A phenylalanine in a loop of 3-oxoacyl-[acyl-carrier-protein] reductase from Moniliophthora roreri lies at the middle of the target site, among hydrophobic neighbours flanked by acidic helix residues. The binder is an antibody Fv, with its heavy chain (HC) and light chain (LC) each numbered sequentially. All structures and binding effects described here are computed estimates that only experiments could confirm.

Target sequence: MSESGIALVTGAGQGIGRAIAIQLARDGFDVALNDIPLNSDKLNAVCEEVKSIGRKSAMFLGDVSAEEDVKAMVEGVVKEWGELNVMVANAGIAKYAPITESTPPTLPLFYLPRR

Starting design: VH: EVQLVESGGGLVQPGGSLRLSCATSGYTFTRQAIHWVRQAPGKGLEWVASIDVEKGTTNYNQRFKGRFTISLDKSKRTAYLQMNSLRAEDTAVYYCASHAFFTVTYWGQGTLVTVSS VL: DIQMTQSPSSLSASVGDRVTITCRASQSISYKEGNAVHWYQQKPGKAPKVLISYVHALASGVPSRFSGSGSGTDFTLTISSLQPEDFATYYCQHEYGGISTFGQGTKVEIK

This is the structural model for those sequences.
């Protein structure tokens, strides 16, 4: 059970997305990680880094360029982990903020502009 | 729940034809590929064909090109495998499979095709 | 097309053993498609189920004792501590441009 809740970070295999994922893990979140399949090796390294911090992590590889891809990814995270409290849309502009109630709500959803 | 259900298998004589169906339910029928994979008794998995649901692009294992045709009816959420000029070595369980979303692959239960005189 | 060769074709191991299954591609698999190498488990009389996608990604509900690694031509599936329910046949698969190839399979028998 996570201390702070469950976070999902897109574009998490490198750069800003990686840094956000690691910081969320240090802040007590279990972190679901998304990136495109090309970045599988890099995303795996981040996944292992989150686990080494002592938090739960899993990889959700796929291109999230369309609304239905984002919905499917969020549904998958919620199905596997029961909730989603924070979403960081680092791979592009996120247009969706599905909220699964945690008690109490602890963090806002974050949207990053495209590039 | 996501389900893929194959049907249309059965006993057919050499040289005959069959059309297999793969009915899908429980997921958004978009941006995915449907695959046909077969397994002869006591043997491993052999990829047969794929169709991209969004674009309709088809791909075939060259061993079956010209005899087997994959197709899709989006309105029925169903993929098909038309098998012509069947031979005894085509006897197998035929599975359909789909990558629905992100590292998840769904398989049907399979349908048995027996080619025998 | 890339051919995938698995080894061994079969093995026997005891509960608790570490098991490694290797899949070798006939050509170097570039990361243009993210090294689309996948691993499946199939139990007798059942359809296959995915264990690992894109070399590393553990599928939902798959125990953490399963892991995958590799690059280039060589890919491995590892079971860190074999359990009785892991009796099955394991397949690797390569996928590129909508074309797919399976390895021959590895039968794992538990003593």
């Amino acid at each position: 059970m996570s201390e702070s809740g469950i976070a999902l970070v897109t574009g998490a295999g490198q750069g800003i997305g990686r840094a956000i994922a690691i910081q969320l893990a240090r802040d007590g979140f279990d972190v679901a990680l998304n990136d495109i399949p090309l970045n599988s090796d890099k995303l795996n390294a981040v996944c292992e880094e989150v686990k080494s911090i002592g938090r739960k992590s899993a990889m959700f590889l796929g291109d999230v360029s369309a609304e239905e891809d984002v919905k499917a990814m969020v549904e998958g995270v919620v199905k596997e982990w029961g909730e989603l409290n924070v979403m960081v849309a680092n791979a592009g502009i996120a247009k969706y903020a599905p909220i699964t109630e945690s008690t109490p709500p602890t963090l806002p959803l974050f949207y990053l502009p495209r590039r | 729940e996501v389900q893929l259900v194959e049907s249309g298998g059965g006993l057919v004589q050499p040289g005959g034809s069959l059309r297999l169906s793969c009915a899908t339910s429980g997921y958004t029928f978009t941006r995915q590929a449907i695959h046909w994979v077969r397994q002869a008794p006591g043997k491993g998995l052999e990829w047969v064909a794929s169709i991209d649901v969004e674009k309709g692009t088809t791909n075939y294992n060259q061993r079956f090109k010209g005899r087997f045709t994959i197709s899709l009816d989006k309105s029925k959420r169903t993929a098909y495998l038309q098998m012509n000029s069947l031979r005894a070595e085509d006897t197998a369980v035929y599975y359909c499979a789909s990558h629905a979303f992100f590292t998840v692959t769904y398989w049907g239960q399979g349908t048995l095709v027996t080619v025998s005189s | 097309d890339i051919q995938m060769t698995q080894s061994p074709s079969s093995l026997s191991a005891s509960v608790g053993d570490r098991v490694t299954i290797t899949c070798r591609a006939s050509q170097s698999i570039s990361y243009k498609e993210g090294n689309a190498v996948h691993w499946y488990q199939q139990k007798p009389g059942k359809a296959p189920k995915v264990l690992i996608s894109y070399v590393h990604a553990l599928a939902s509900g798959v125990p953490s004792r399963f892991s995958g690694s590799g690059s280039g031509t060589d890919f491995t599936l590892t079971i860190s501590s074999l359990q009785p329910e892991d009796f099955a046949t394991y397949y690797c698969q390569h996928e590129y441009g909508g074309i797919s190839t399976f390895g021959q399979g590895t039968k794992v028998e538990i003593k």

At the start, HC Phe102 in CDR-H3 rests on that phenylalanine, target Phe60, and on target Leu61, Gly62, Val64, Ala72 and Met73. HC Phe101 lies against target Ala72, HC Thr103 meets target Leu61, and HC Arg31 forms a salt bridge with target Asp69. In CDR-L2, LC Tyr54, His56 and Ala57 cover the adjoining surface, including target Pro37, Ser40, Asp41, Asn44 and Met59. Each step mutates the best design so far, called the template, and is compared with it.

Step 1 introduces LC Tyr31→Ile, and predicted binding is stronger. The tyrosine in CDR-L1 only grazes target Leu38, whereas the isoleucine packs against it. A compact, branched hydrocarbon probably fits this loop leucine better than a large ring with a polar tip. The mutant becomes the template.

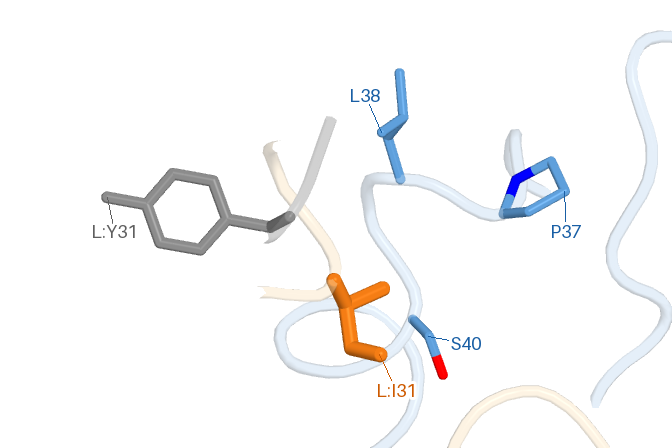
LC Tyr31→Ile beside target Pro37, Leu38 and Ser40, with the old side chain gray, the new one orange and target residues blue. Each close-up shows one of several predicted models, with close polar atoms joined by dashes; some don't hold up in repeat predictions, and the text doesn't count them.

Step 2 combines LC Gly34→Leu with LC His56→Thr, and the pair underperforms in silico by a wide margin. In the template, Gly34 is at the fringe of target Leu38, while His56 lies against target Ser40 and Met59 and hydrogen-bonds to Asp41 and Asn44. The mutant has no reliably modelled pose. Threonine may be too short for those bonds, or leucine may strain CDR-L1, and neither is kept.

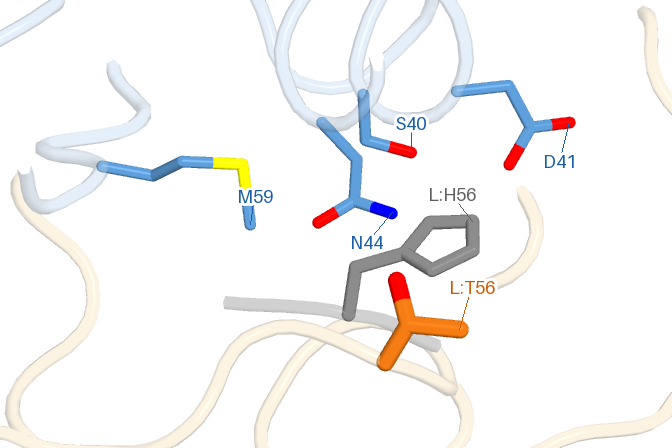
LC His56→Thr with target Ser40, Asp41, Asn44 and Met59.

With HC Phe102→Leu in step 3, predicted binding is essentially unchanged. Leucine retains target Phe60 and Met73 but gives up Gly62, Val64, Asp69 and Ala72, while HC Phe101 gains contact with target Met73. A smaller hydrophobic residue seems sufficient here, perhaps helped by its neighbour. The template keeps phenylalanine.

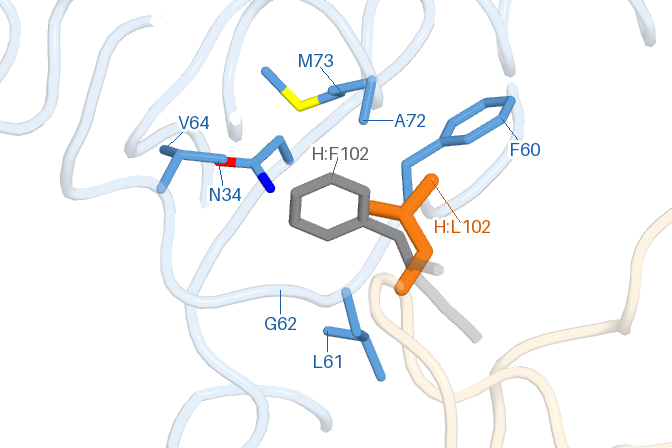
HC Phe102→Leu among target residues including Phe60, Val64, Ala72 and Met73.

Step 4 pairs LC Glu33→Ser with LC Tyr54→Arg, and predicted binding is far weaker. Glu33 has only a marginal contact with target Leu38, but Tyr54 covers target Pro37 and Leu61 and makes a backbone hydrogen bond to Ser40. A charged arginine may suit that nonpolar patch poorly, although the mutant's pose is too uncertain to assign a cause. Both mutations are dropped.

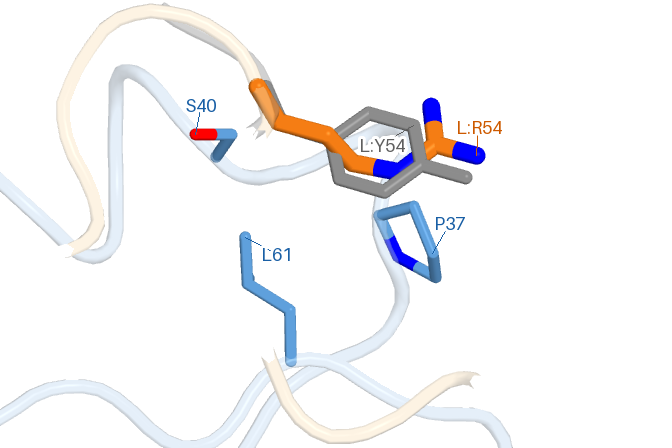
LC Tyr54→Arg near target Pro37, Ser40 and Leu61.

In step 5, HC Thr28→Ser and HC Phe102→Tyr together match the template in silico. Ser28 brushes target Glu68, where threonine has no stable contact. Tyr102 stays on target Ala72 and Met73 but loses its other partners, including Phe60. Position 102 again appears to tolerate a reduced footprint, and the template is unchanged.

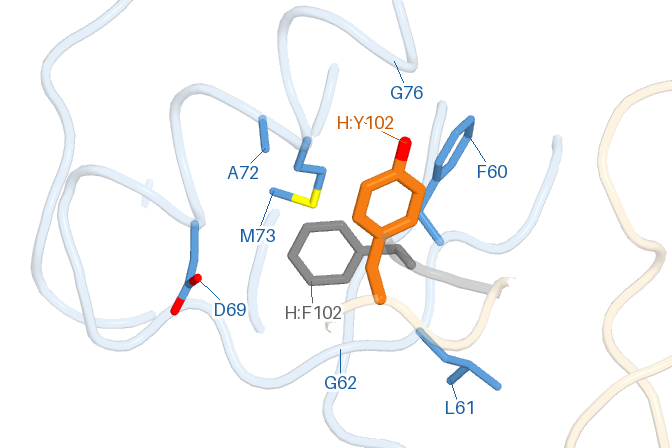
HC Phe102→Tyr with target Phe60, Asp69, Ala72, Met73 and nearby residues.

Step 6 makes HC Arg31→Ser and LC Lys32→Leu, giving weaker predicted binding. The arginine hydrogen-bonds to target Ser65 and pairs with Asp69, and serine does neither. LC position 32 remains at the edge of target Leu38, while LC His56 loses its packing on target Ser40. Leaving Asp69 without a positive partner is a plausible cause, though it is not tested separately. The pair is discarded.

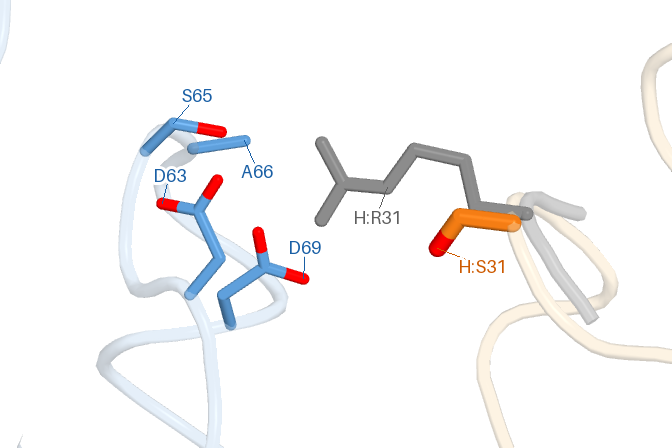
HC Arg31→Ser facing target Asp63, Ser65, Ala66 and Asp69.

HC Phe101→Tyr and LC Tyr54→Leu, made together in step 7, underperform sharply in silico. In the template, Phe101 only skims target Ala72, and Tyr54 lies over target Pro37 and Leu61. No dependable pose emerges for the mutant, so contacts cannot explain why such modest chemical changes cost so much. Neither is carried forward.

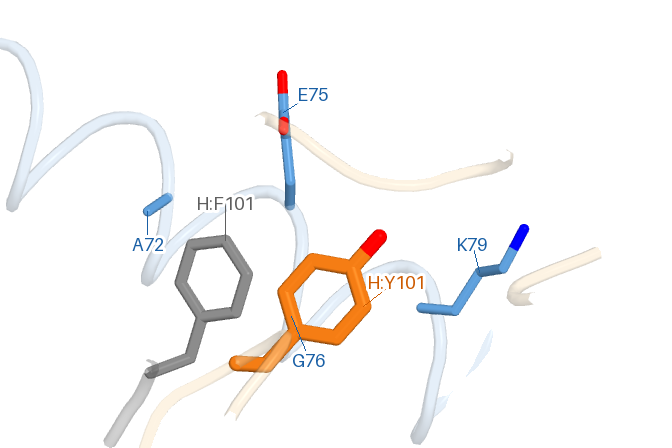
HC Phe101→Tyr near target Ala72, Glu75, Gly76 and Lys79.

Step 8 couples HC Phe102→Trp with LC Tyr54→Ser, and predicted binding weakens. Tryptophan packs against target Phe60 alone. Serine preserves the backbone hydrogen bond to target Ser40 but leaves Pro37 and Leu61. Thinning the hydrophobic contact on both chains at once may be responsible, and the template stays as it is.

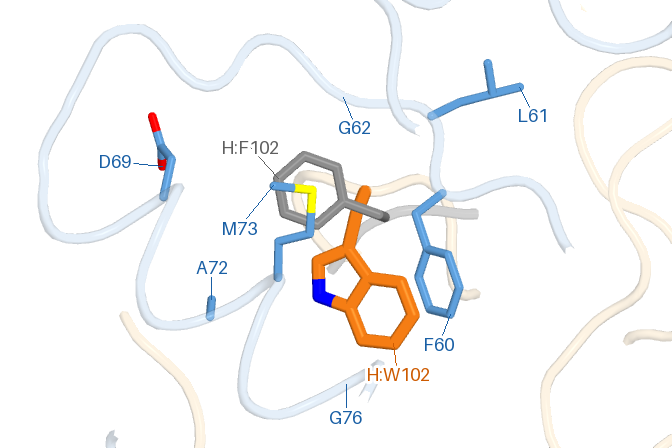
HC Phe102→Trp with target residues including Phe60, Leu61, Ala72 and Met73.

Step 9, HC Ala33→Ile, makes no appreciable difference to predicted binding. Neither residue holds a contact with the target from this CDR-H1 position, so the added bulk apparently has nothing to engage. Alanine is retained.

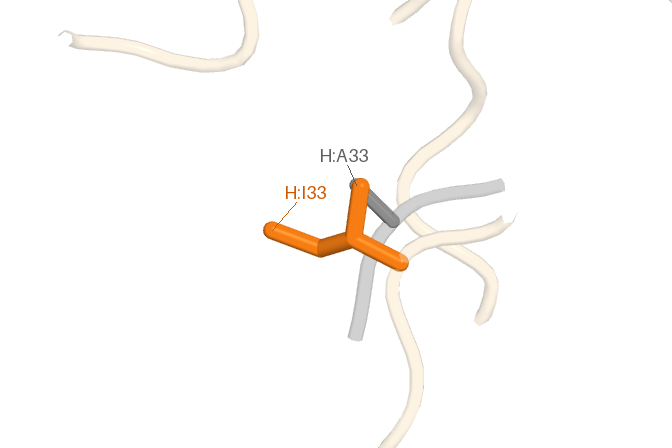
HC Ala33→Ile, with no target residue near enough to draw.

LC Tyr54→Val in step 10 performs on a par with the template in silico. Valine keeps the backbone hydrogen bond and packs on target Ser40 and Leu61, though no longer on Pro37. Meanwhile HC Phe101 gains target Met73, and HC Phe102 loses target Gly62 and Val64. The ring at LC position 54 therefore seems dispensable, but valine offers no advantage and is not adopted.

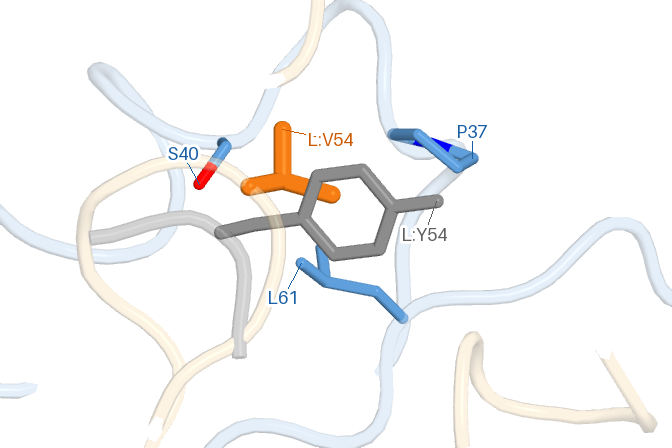
LC Tyr54→Val with target Pro37, Ser40 and Leu61.

For step 11, LC Leu58→Pro with LC Ser60→Asn, predicted binding is weaker. Asparagine packs against target Glu80, which serine only approaches, and position 58 has no lasting target contact in either form. These contacts do not explain the decline, although proline could distort the CDR-L2 backbone. Both are left out.

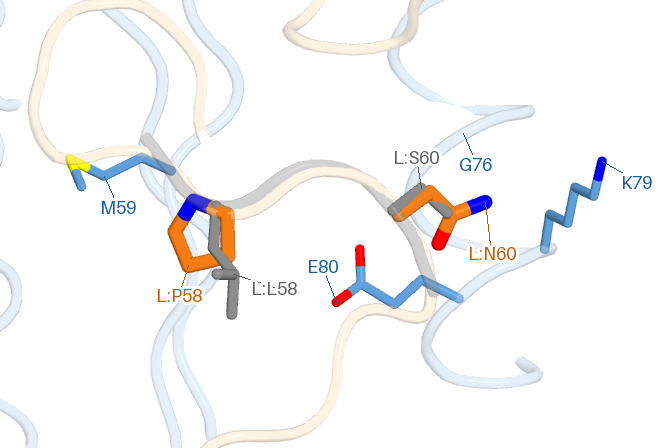
LC Ser60→Asn and LC Leu58→Pro near target Met59, Gly76, Lys79 and Glu80.

Step 12 introduces HC Arg31→Lys and HC Phe101→Lys, which together outperform the template in silico. Lys31 gives up the arginine's bonds and only brushes target Ser65. Lys101 takes over the salt bridge to target Asp69, packs against Asp63 and Asp69, and hydrogen-bonds to the Asp63 backbone, whereas phenylalanine had only slight contact with Ala72. HC Thr103 loses its packing on target Leu61. Supplying the charge from CDR-H3 appears to serve this acidic patch better, and both lysines enter the template.

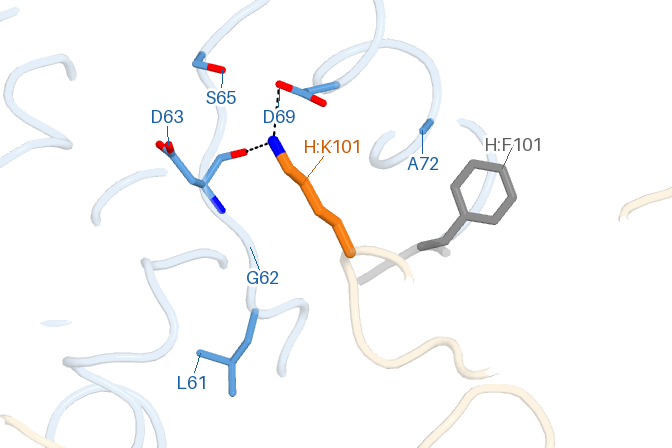
HC Phe101→Lys with target Asp63, Ser65, Asp69, Ala72 and neighbouring residues.

In step 13, LC Ile31→Leu and LC Ala57→Trp leave predicted binding much weaker. Leu31 moves from target Leu38 to Ser40. Trp57 keeps alanine's contacts with target Met59 and Leu61, adds Phe60 and hydrogen-bonds to the Met59 backbone. However, HC Phe102 loses target Phe60, and LC Gly61 loses a backbone hydrogen bond to target Glu80. The bulky indole may gain its contacts by displacing other parts of the binder. Neither mutation is kept.

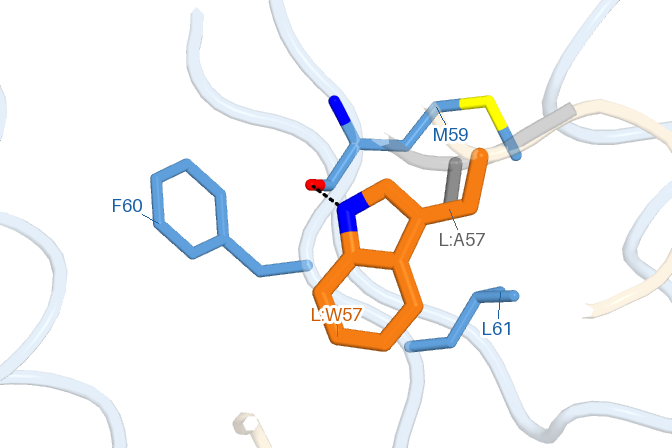
LC Ala57→Trp against target Met59, Phe60 and Leu61.

Step 14 applies LC Ile31→Gly and LC Lys32→Ser, and the result underperforms in silico. Glycine has no side chain to pack on target Leu38, and position 32 remains peripheral to it. HC Phe102 also loses target Phe60. The outcome is consistent with a useful contact between isoleucine and Leu38, though the serine may contribute. The template is retained.

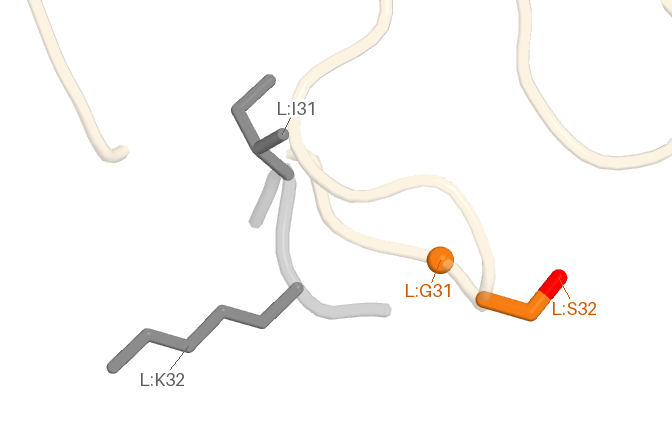
LC Ile31→Gly and LC Lys32→Ser, with the old binder laid onto the new pose and no target residue near enough to draw.

With HC Ala100→Pro and HC Thr103→Arg in step 15, predicted binding is stronger. Threonine only grazes target Met59 and Leu61, whereas arginine extends along Ala58, Met59 and Phe60 to form a salt bridge with Glu80. Pro100, like alanine, stays off the target, but may stiffen CDR-H3. HC Thr28 gains packing on target Glu68, while HC Lys101 loses packing on target Asp63 and Asp69, and LC Gly61 loses its hydrogen bond to target Glu80. The pair joins the template.

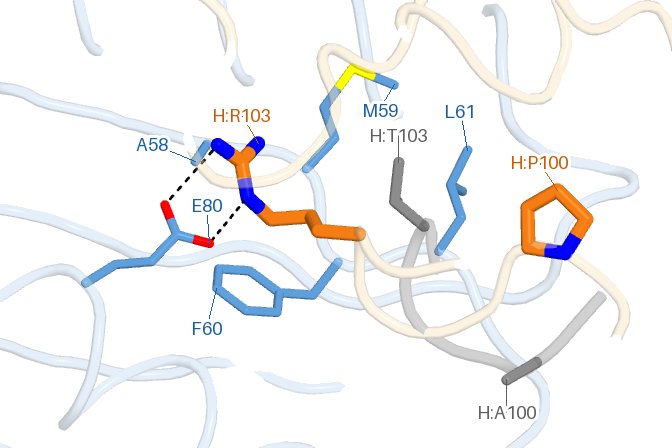
HC Thr103→Arg and HC Ala100→Pro with target Ala58, Met59, Phe60, Leu61 and Glu80.

Step 16 makes HC Arg103→Lys, and predicted binding falls. Lysine retains the salt bridge to target Glu80 and contact with Met59 and Phe60, but no longer packs on Ala58 or Glu80. Also lost are the LC Ser60 hydrogen bond to target Glu80 and the packing of HC Thr28 on target Glu68 and LC His56 on target Asp41. Arginine's longer reach and flat guanidinium group evidently add something beyond charge, and it stays.

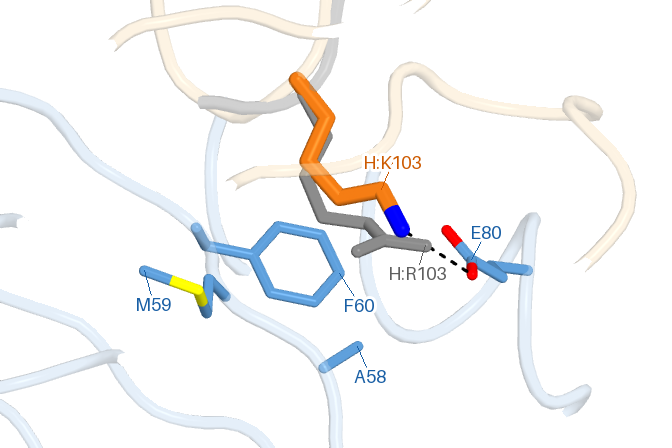
HC Arg103→Lys with target Ala58, Met59, Phe60 and Glu80.

The best design overall comes from step 15 and carries LC Tyr31→Ile together with HC Arg31→Lys, Ala100→Pro, Phe101→Lys and Thr103→Arg. It far outperforms the starting design in silico, and its interface is modelled with confidence.

Final design: VH: EVQLVESGGGLVQPGGSLRLSCATSGYTFTKQAIHWVRQAPGKGLEWVASIDVEKGTTNYNQRFKGRFTISLDKSKRTAYLQMNSLRAEDTAVYYCASHPKFRVTYWGQGTLVTVSS VL: DIQMTQSPSSLSASVGDRVTITCRASQSISIKEGNAVHWYQQKPGKAPKVLISYVHALASGVPSRFSGSGSGTDFTLTISSLQPEDFATYYCQHEYGGISTFGQGTKVEIK

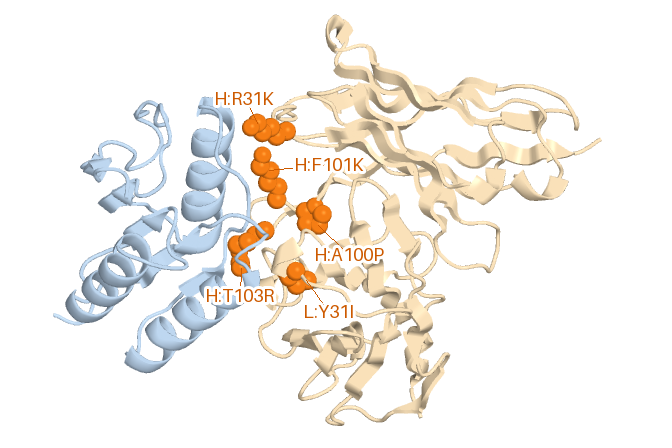
The whole final complex, with the target pale blue, the binder pale orange and side chains that differ from the start shown as orange spheres.

For this target, the predictions favor a hydrophobic centre in CDR-H3 with a positive charge on each side. HC Phe102 covers the patch around target Phe60 and Met73 and forms a backbone hydrogen bond with Leu61, although leucine and tyrosine are tolerated there. HC Lys101 pairs with target Asp69, and HC position 103 prefers arginine to lysine for following the target strand to Glu80. At the rim, HC Thr28, Thr30 and Lys31 engage target Glu68 and Ser65.

On the light chain, the predictions favor isoleucine at position 31 near target Leu38, and tyrosine or valine at 54 over target Leu61. The best design also keeps LC His56 hydrogen-bonded to target Asp41, a small LC Ala57 against target Met59, and LC Ser60 hydrogen-bonded to target Glu80. Changes to avoid, each seen only within a double mutant, include leaving target Asp69 unpaired, shortening LC His56, and placing arginine, leucine or serine at LC 54, tryptophan at LC 57 or proline at LC 58. Added contact is not in itself a predicted gain, particularly when it comes at the expense of the surrounding interface.